The binder covers a broad face of the small subunit of a gammaproteobacterial NAD(P)H nitrite reductase, made up of an exposed strand and the neighbouring loops and short strands. It is a 63-residue minibinder with two helices and, between them, a strand and long loops. All structures and binding effects here are computed, not measured, and may be mistaken.

Target sequence: MSSAVLEESPVSSATENTWLEVCKMDDLVLNSGVCALVNDESVALFTQKVAGELKVFALSGFDPVGKANVISRGLLGSKGDTLFVASPLYKQRYCLETGKCLDDESLSLKSFTSKLENDSVFIKLA

Starting binder, the first baseline: QIREFLKKFYNSELIKYKSKSGKEVYILKLPPVIYPKKYSGEEDDEIFEDYLENLYNLAKALQ

Predicted structure:
Amino acid sequence: MSSAVLEESPVSSATENTWLEVCKMDDLVLNSGVCALVNDESVALFTQKVAGELKVFALSGFDPVGKANVISRGLLGSKGDTLFVASPLYKQRYCLETGKCLDDESLSLKSFTSKLENDSVFIKLA
Amino acid sequence: QIREFLKKFYNSELIKYKSKSGKEVYILKLPPVIYPKKYSGEEDDEIFEDYLENLYNLAKALQ
């Protein structure tokens, strides 16, 4: 009896739909990175103007090559339509949208879904 | 040398904020680095080196 009812409920609602406010828009700097600590995890926030609109990108702040929390201090750039941040230690270029490394497909940074809403910046942790 | 300095400096700044934070969200209040030159990572290595020197000098000034 219990199996038929339970199979649909527990799996669909677990954990991953929580938006966490991380800062206000005034805390961000256009064309620069800002470092946030979110539950003791380093998160790099970047702000760019894309197609006339302000857009926020959130990546892990931890450089997997340099093993240091320095991504928020990386050099912003672009190649074609791809916006990236280059590690300040070793120059790997990570796509702002996906976290994938342009220079080495085995490397990536965790990318966080982000949004701007009512002058606040939110990310999803999972 | 510059890489090791930057690693130590920014990890040290992060540790300071972790000891305060508990479970909250914090924005590290560091001077922004806005670099006006366009960078592609293609045949513009001097732009990266100039940026790195700028970043290094800024970090030293904050010590």

## Mutant 1: Pro32Tyr and Tyr51Leu

Binder loop residue Pro32 touches target Val29. Tyr51, in the second helix, hydrogen-bonds to the target backbone at Arg73 and Gly74. If both swaps are made, the binder is predicted to bind far worse. No reliable pose emerges, perhaps because the loop loses proline's rigidity and leucine cannot supply tyrosine's hydrogen bonds.

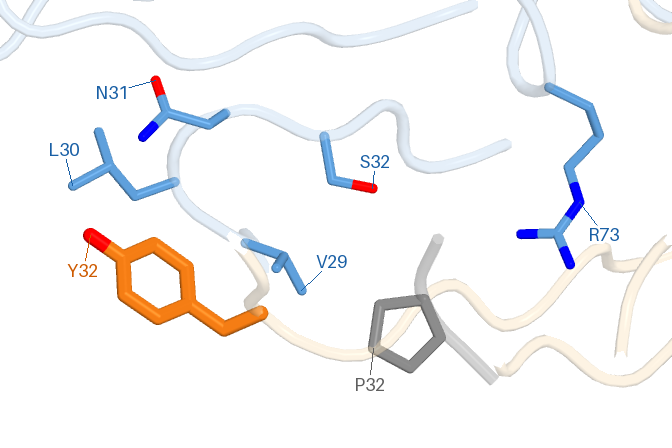
Pro32Tyr on the earlier pose, with the old side chain gray, the new one orange, and target residues including Val29, Ser32 and Arg73 blue. Only one of the repeated predictions is pictured each time, with dashes for its possible hydrogen bonds; some don't hold up in repeat predictions, and the text doesn't count them.

## Mutant 2: Leu14Tyr and Pro32Gln

In the binder's loops, Leu14 meets target Asn69 and Pro32 meets target Val29. With these swaps installed, the design is expected to be an inferior binder. Neither newcomer holds a contact, and binder Val33 and Ile34 lose theirs, suggesting a loosened loop.

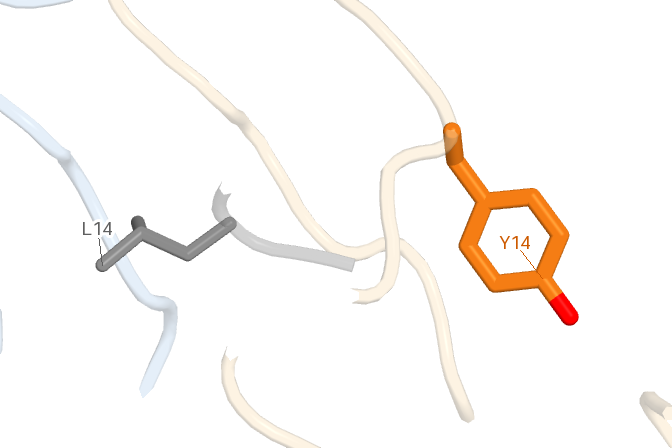
Leu14Tyr, with the old binder overlaid on the new pose and no target residue near enough to draw.

## Mutant 3: Leu6Ala and Val33Tyr

Leu6, in the binder's first helix, grazes target Val70 and Leu89, while the loop backbone at Val33 hydrogen-bonds to target Ser32. With both swaps in place, predicted binding falls sharply. The complex cannot be modelled confidently. Alanine may undersupport the helix, or tyrosine may crowd the loop.

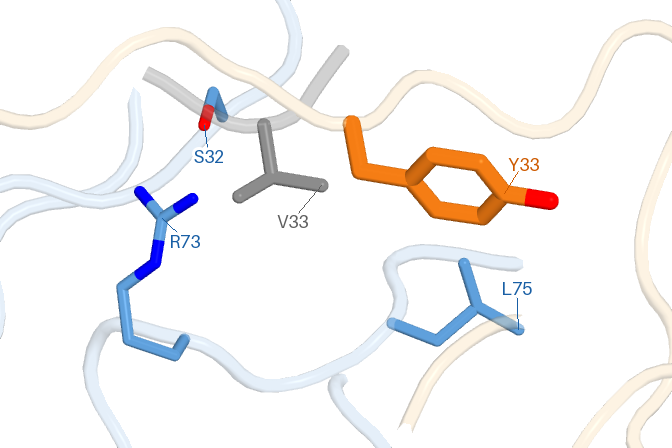
Val33Tyr beside target Ser32, Arg73 and Leu75.

## Mutant 4: Leu28Ile and Ser40Trp

Binder strand residue Leu28 pairs backbones with target Cys35, and loop residue Ser40 makes a backbone hydrogen bond to target Arg93. If these swaps are made, modelled binding is much weaker. No dependable pose remains, so crowding by isoleucine's branch or tryptophan's bulk is only a guess.

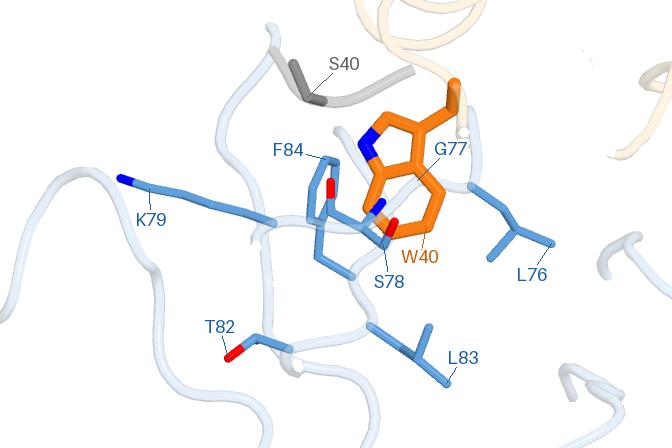
Ser40Trp on the earlier pose, near target Leu76, Ser78, Lys79 and Phe84.

## Mutant 5: Leu14Phe and Tyr39Arg

Binder Leu14 touches target Asn69, while loop residue Tyr39 lies against target Leu75, Gly77 and Phe84 and pairs backbones with Ser78. With both swaps installed, the prediction is a far inferior binder. Phe14 reaches target Leu37, Glu41 and Ser42, but Arg39 finds no lasting partner. A charged side chain probably suits that greasy patch poorly.

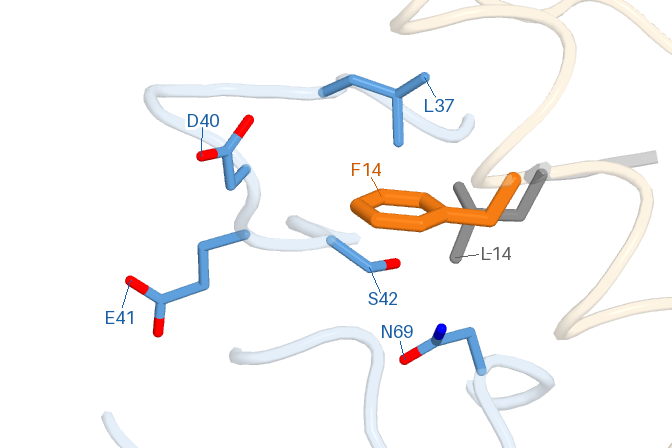
Leu14Phe among target Leu37, Glu41, Ser42 and Asn69.

## Mutant 6: Val33Ala and Phe48Val

Binder Val33 bonds through its backbone to target Ser32, and Phe48, in the second helix, rests on target Ser87, Pro88 and Lys91. With these swaps in place, computed binding drops steeply. No convincing pose is found, possibly because valine cannot fill the ring's space.

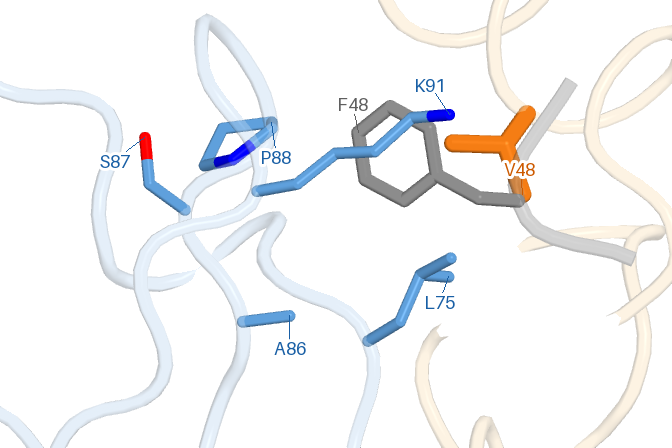
Phe48Val near target Leu75, Ser87, Pro88 and Lys91.

## Mutant 7: Leu6Ala and Lys18Leu

Binder Leu6 only brushes the target, and loop residue Lys18 leans on target Leu37. If both swaps are made, the binder is expected to bind far worse. Leu18 keeps that contact, but Ala6 has none, and binder Lys7 and Tyr10 lose hydrogen bonds to target Gly66 and Arg73. Together with mutant 3, this hints that Leu6 helps seat the first helix.

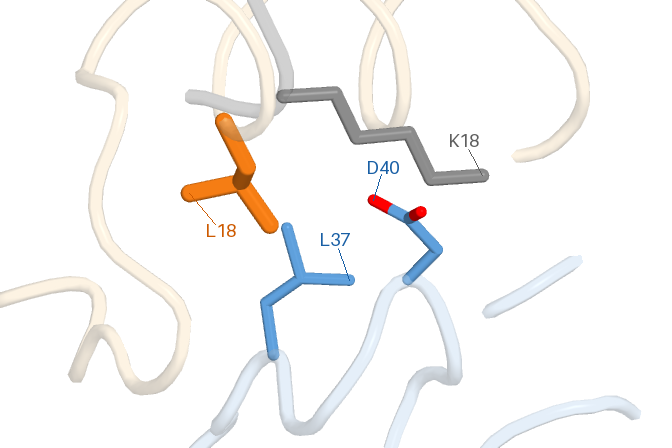
Lys18Leu beside target Leu37 and Asp40.

## Mutant 8: Ile15Glu and Tyr17Phe

Both positions lie in the loop before the binder's strand, where Ile15 has no stable target contact and Tyr17 skims target Leu37. With these swaps installed, the design is predicted to be a superior binder, and it becomes the baseline.

The pose shifts, and Phe17 lies along target Glu21, Val22, Cys23 and Lys24, while Glu15 stays unengaged. The first helix gains contacts with target Leu37 and Asn69 and gives up those with Gly66, Leu89 and Tyr90. Losing the hydroxyl may make the ring easier to bury, and glutamate may suit a position facing water, but neither swap is tested alone.

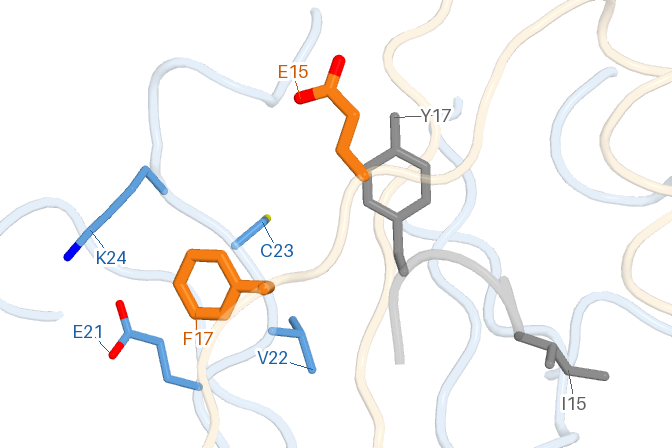
Tyr17Phe and Ile15Glu, with the old binder overlaid on the new pose, and target Glu21 through Lys24.

## Mutant 9: Pro32Val and Tyr51Phe

Binder Pro32 now just grazes target Val29 and Ser32, while Tyr51 touches target Leu75 and hydrogen-bonds to the Arg73 backbone. With both swaps in place, predicted binding plunges. There is no trustworthy pose. Proline may matter more for loop shape than for contact, though the missing hydroxyl could contribute.

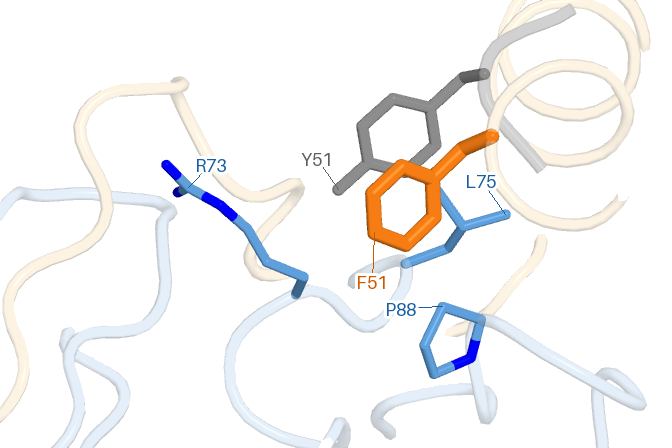
Tyr51Phe on the earlier pose, near target Arg73, Leu75 and Pro88.

## Mutant 10: Leu28Asp and Tyr51Phe

Binder Leu28 pairs with target Cys35, and Tyr51 bonds to the backbone of target Arg73. If these swaps are made, the binder is predicted to bind about equally well, so the baseline stays. In a shifted pose, Asp28 keeps the pairing and adds a salt bridge to Arg73. That may offset the hydrogen bond lost by Phe51, which sits against target Gly74 and Leu75.

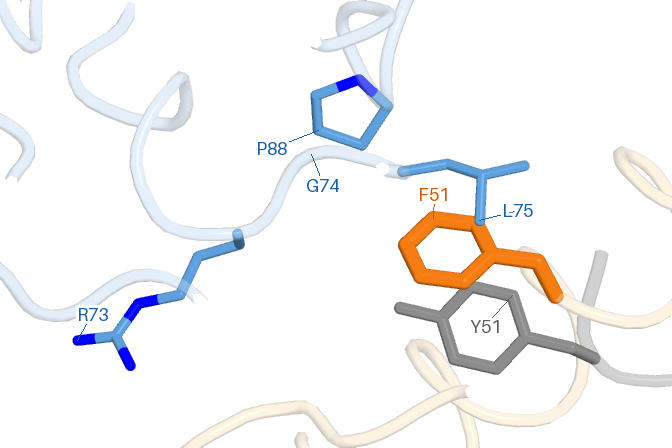
Tyr51Phe, overlaid in the new pose, with target Arg73, Gly74, Leu75 and Pro88.

## Mutant 11: Phe17Tyr and Tyr26Glu

Binder Phe17 covers target Glu21 through Lys24, and strand residue Tyr26 touches target Leu37 and pairs with its backbone. With both swaps installed, the model gives a roughly equivalent binder, and neither is kept. Tyr17 returns to skimming Leu37, the first helix regains earlier contacts, and Glu26 preserves the pairing. The contacts don't explain the tie, which cautions against crediting Phe17 alone for mutant 8.

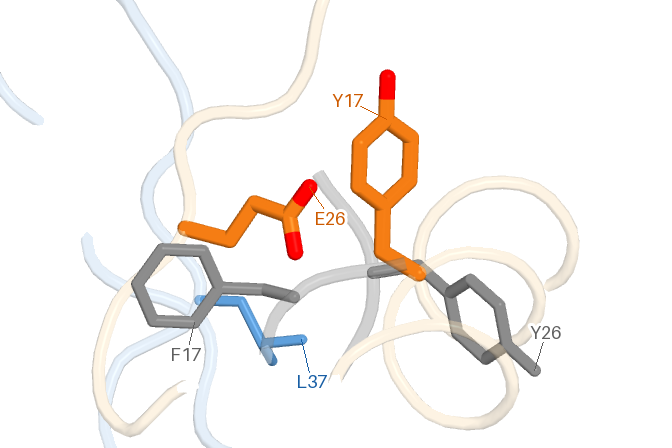
Phe17Tyr and Tyr26Glu, overlaid in the new pose, with target Leu37.

## Mutant 12: Tyr51Phe and Tyr56Ile

On the binder's second helix, Tyr51 bonds to target Arg73 and Tyr56 rests against target Leu89 and Tyr90. With these swaps in place, computed binding falls. The pose moves, Phe51 has no hydrogen bond, and Ile56 loses touch with the target, probably because it is too short.

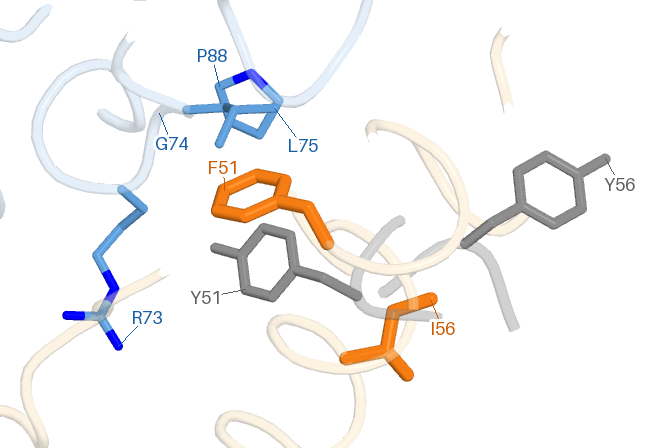
Tyr51Phe and Tyr56Ile, overlaid in the new pose, with target Arg73, Gly74, Leu75 and Pro88.

## Mutant 13: Phe17Asn and Lys29Ile

Binder Phe17 lies along target Glu21 through Lys24, and Lys29, just past the strand, forms a salt bridge with target Asp27. If both swaps are made, the binder is expected to bind worse. The pose shifts, leaving Asn17 only brushing target Leu37 and Ile29 the target's N-terminal tail. Since mutant 11 tolerates losing the Phe17 contacts, the broken salt bridge is a plausible cause.

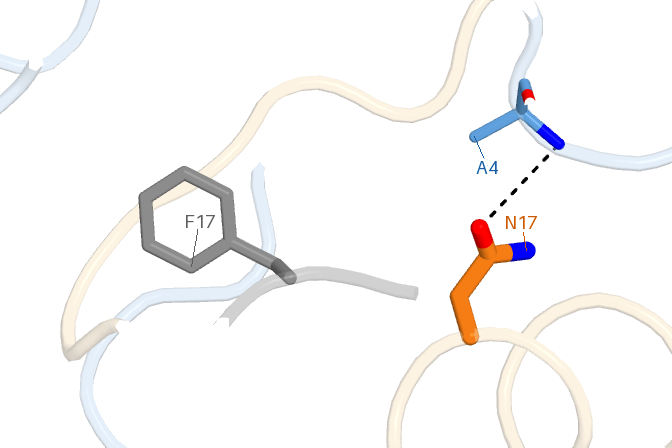
Phe17Asn, overlaid in the new pose, with target Ala4.

## Mutant 14: Tyr26Trp and Leu28Met

Binder strand residues Tyr26 and Leu28 touch and pair backbones with target Leu37 and Cys35, respectively. With these swaps installed, the design is predicted to be a far superior binder, and it becomes the baseline.

Both pairings persist, and Met28 still rests on Cys35. Binder Ile27 gains contact with target Asp27 and Val33 regains its bond to target Ser32, while binder Phe9 leaves target Arg73. Flexible methionine may let the strand settle, and tryptophan may stabilize it, but these modest contact changes don't explain so large a gain.

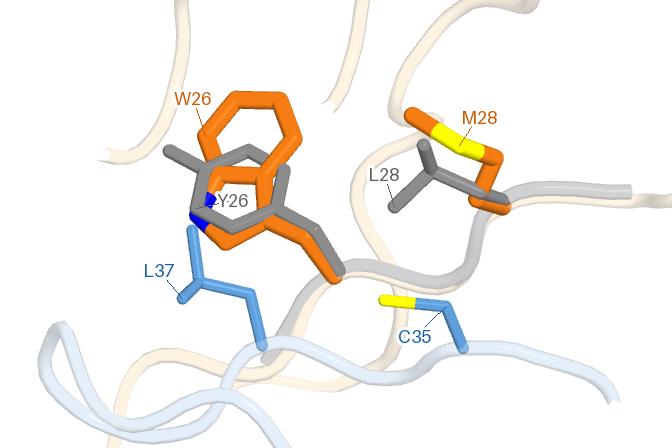
Tyr26Trp and Leu28Met opposite target Cys35 and Leu37.

## Mutant 15: Leu14Phe and Tyr51Phe

Binder Leu14 now touches target Leu37, and Tyr51 still bonds to target Arg73. With both swaps in place, modelled binding falls a long way. Phe14 meets target Cys35 and Leu37, but binder Leu6 leaves Leu37 and binder Glu24 unpairs from target Asn39. The larger ring may displace its neighbours, compounding Phe51's lost hydrogen bond.

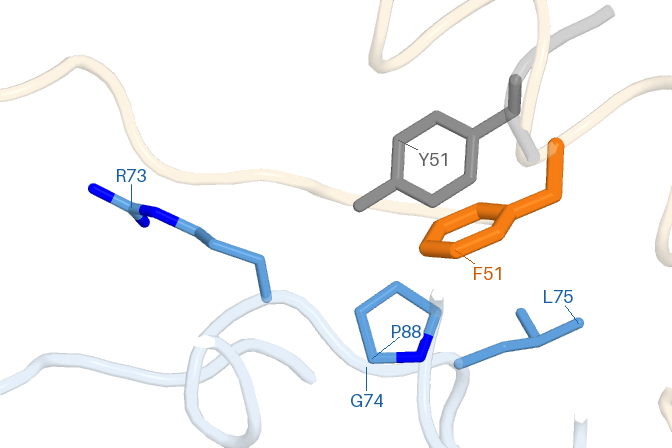
Tyr51Phe beside target Arg73, Gly74, Leu75 and Pro88.

## Mutant 16: Trp26Ala and Tyr51Phe

Binder Trp26 pairs with target Leu37, and Tyr51 bonds to the backbone of target Arg73. If these swaps are made, predicted binding is weaker. Ala26 keeps the pairing and Phe51 touches target Leu75 and Pro88, but the pose shifts and the binder's N-terminal end leaves Leu37. Alanine's weaker strand preference or the absent hydroxyl could be responsible.

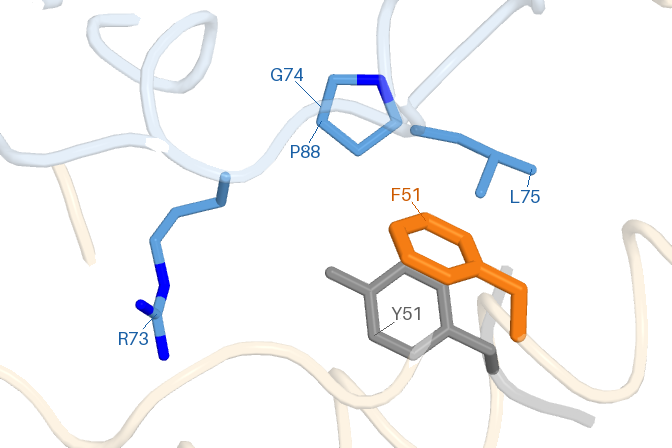
Tyr51Phe with target Arg73 through Leu75 and Pro88.

## Mutant 17: Tyr39Trp and Tyr56Met

Binder Tyr39 nestles among target Leu75, Phe84, Ala86 and Arg93 and pairs backbones with Leu76, while Tyr56 covers target Leu89 and Tyr90. With both swaps installed, the design is expected to be a much poorer binder. Met56 keeps its partners, but Trp39 pairs with target Ser78 instead, and the binder's strand region loses side-chain contacts with target Val34, Cys35 and Ala36. The bigger ring may move the loop and tug on the strand.

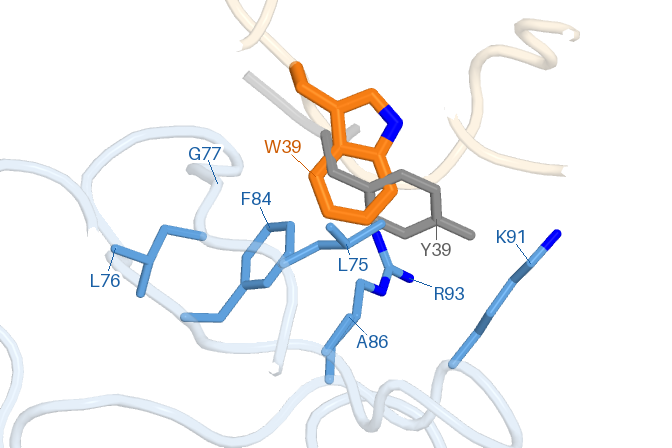
Tyr39Trp among target Leu75, Leu76, Phe84, Ala86 and Arg93.

## The resulting design and what the target wants

The best design is mutant 14, which carries Ile15Glu, Tyr17Phe, Tyr26Trp and Leu28Met and is predicted to bind far better than the start.

Final sequence: QIREFLKKFYNSELEKFKSKSGKEVWIMKLPPVIYPKKYSGEEDDEIFEDYLENLYNLAKALQ

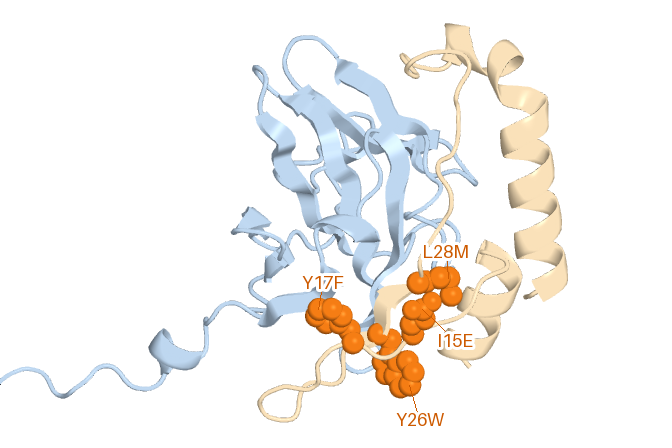
The whole final complex, with the target pale blue, the binder pale orange and side chains that differ from the start as orange spheres.

Every swap comes paired with another, so preferences at single positions are inferences. The predictions favor a binder strand at positions 26 to 28 paired with target Cys35 through Leu37, best with tryptophan at 26 and methionine at 28, followed by Lys29 facing target Asp27. Glutamate at binder position 15 with phenylalanine at 17 also helps.

Elsewhere they favor binder Tyr39 on the target's Leu75 and Phe84 patch, a large hydrophobic side chain at 48, Tyr51 bonding to the backbone of target Arg73, and Tyr56 over target Leu89 and Tyr90. Binder Leu6, Leu14, Pro32 and Val33 seem to hold these pieces in position.

The predictions argue against replacing Pro32, shrinking Leu6 or Phe48, and putting an aromatic ring at 14 or arginine or tryptophan at 39. They also discourage removing the Tyr51 hydroxyl, which breaks even only alongside a new salt bridge to target Arg73.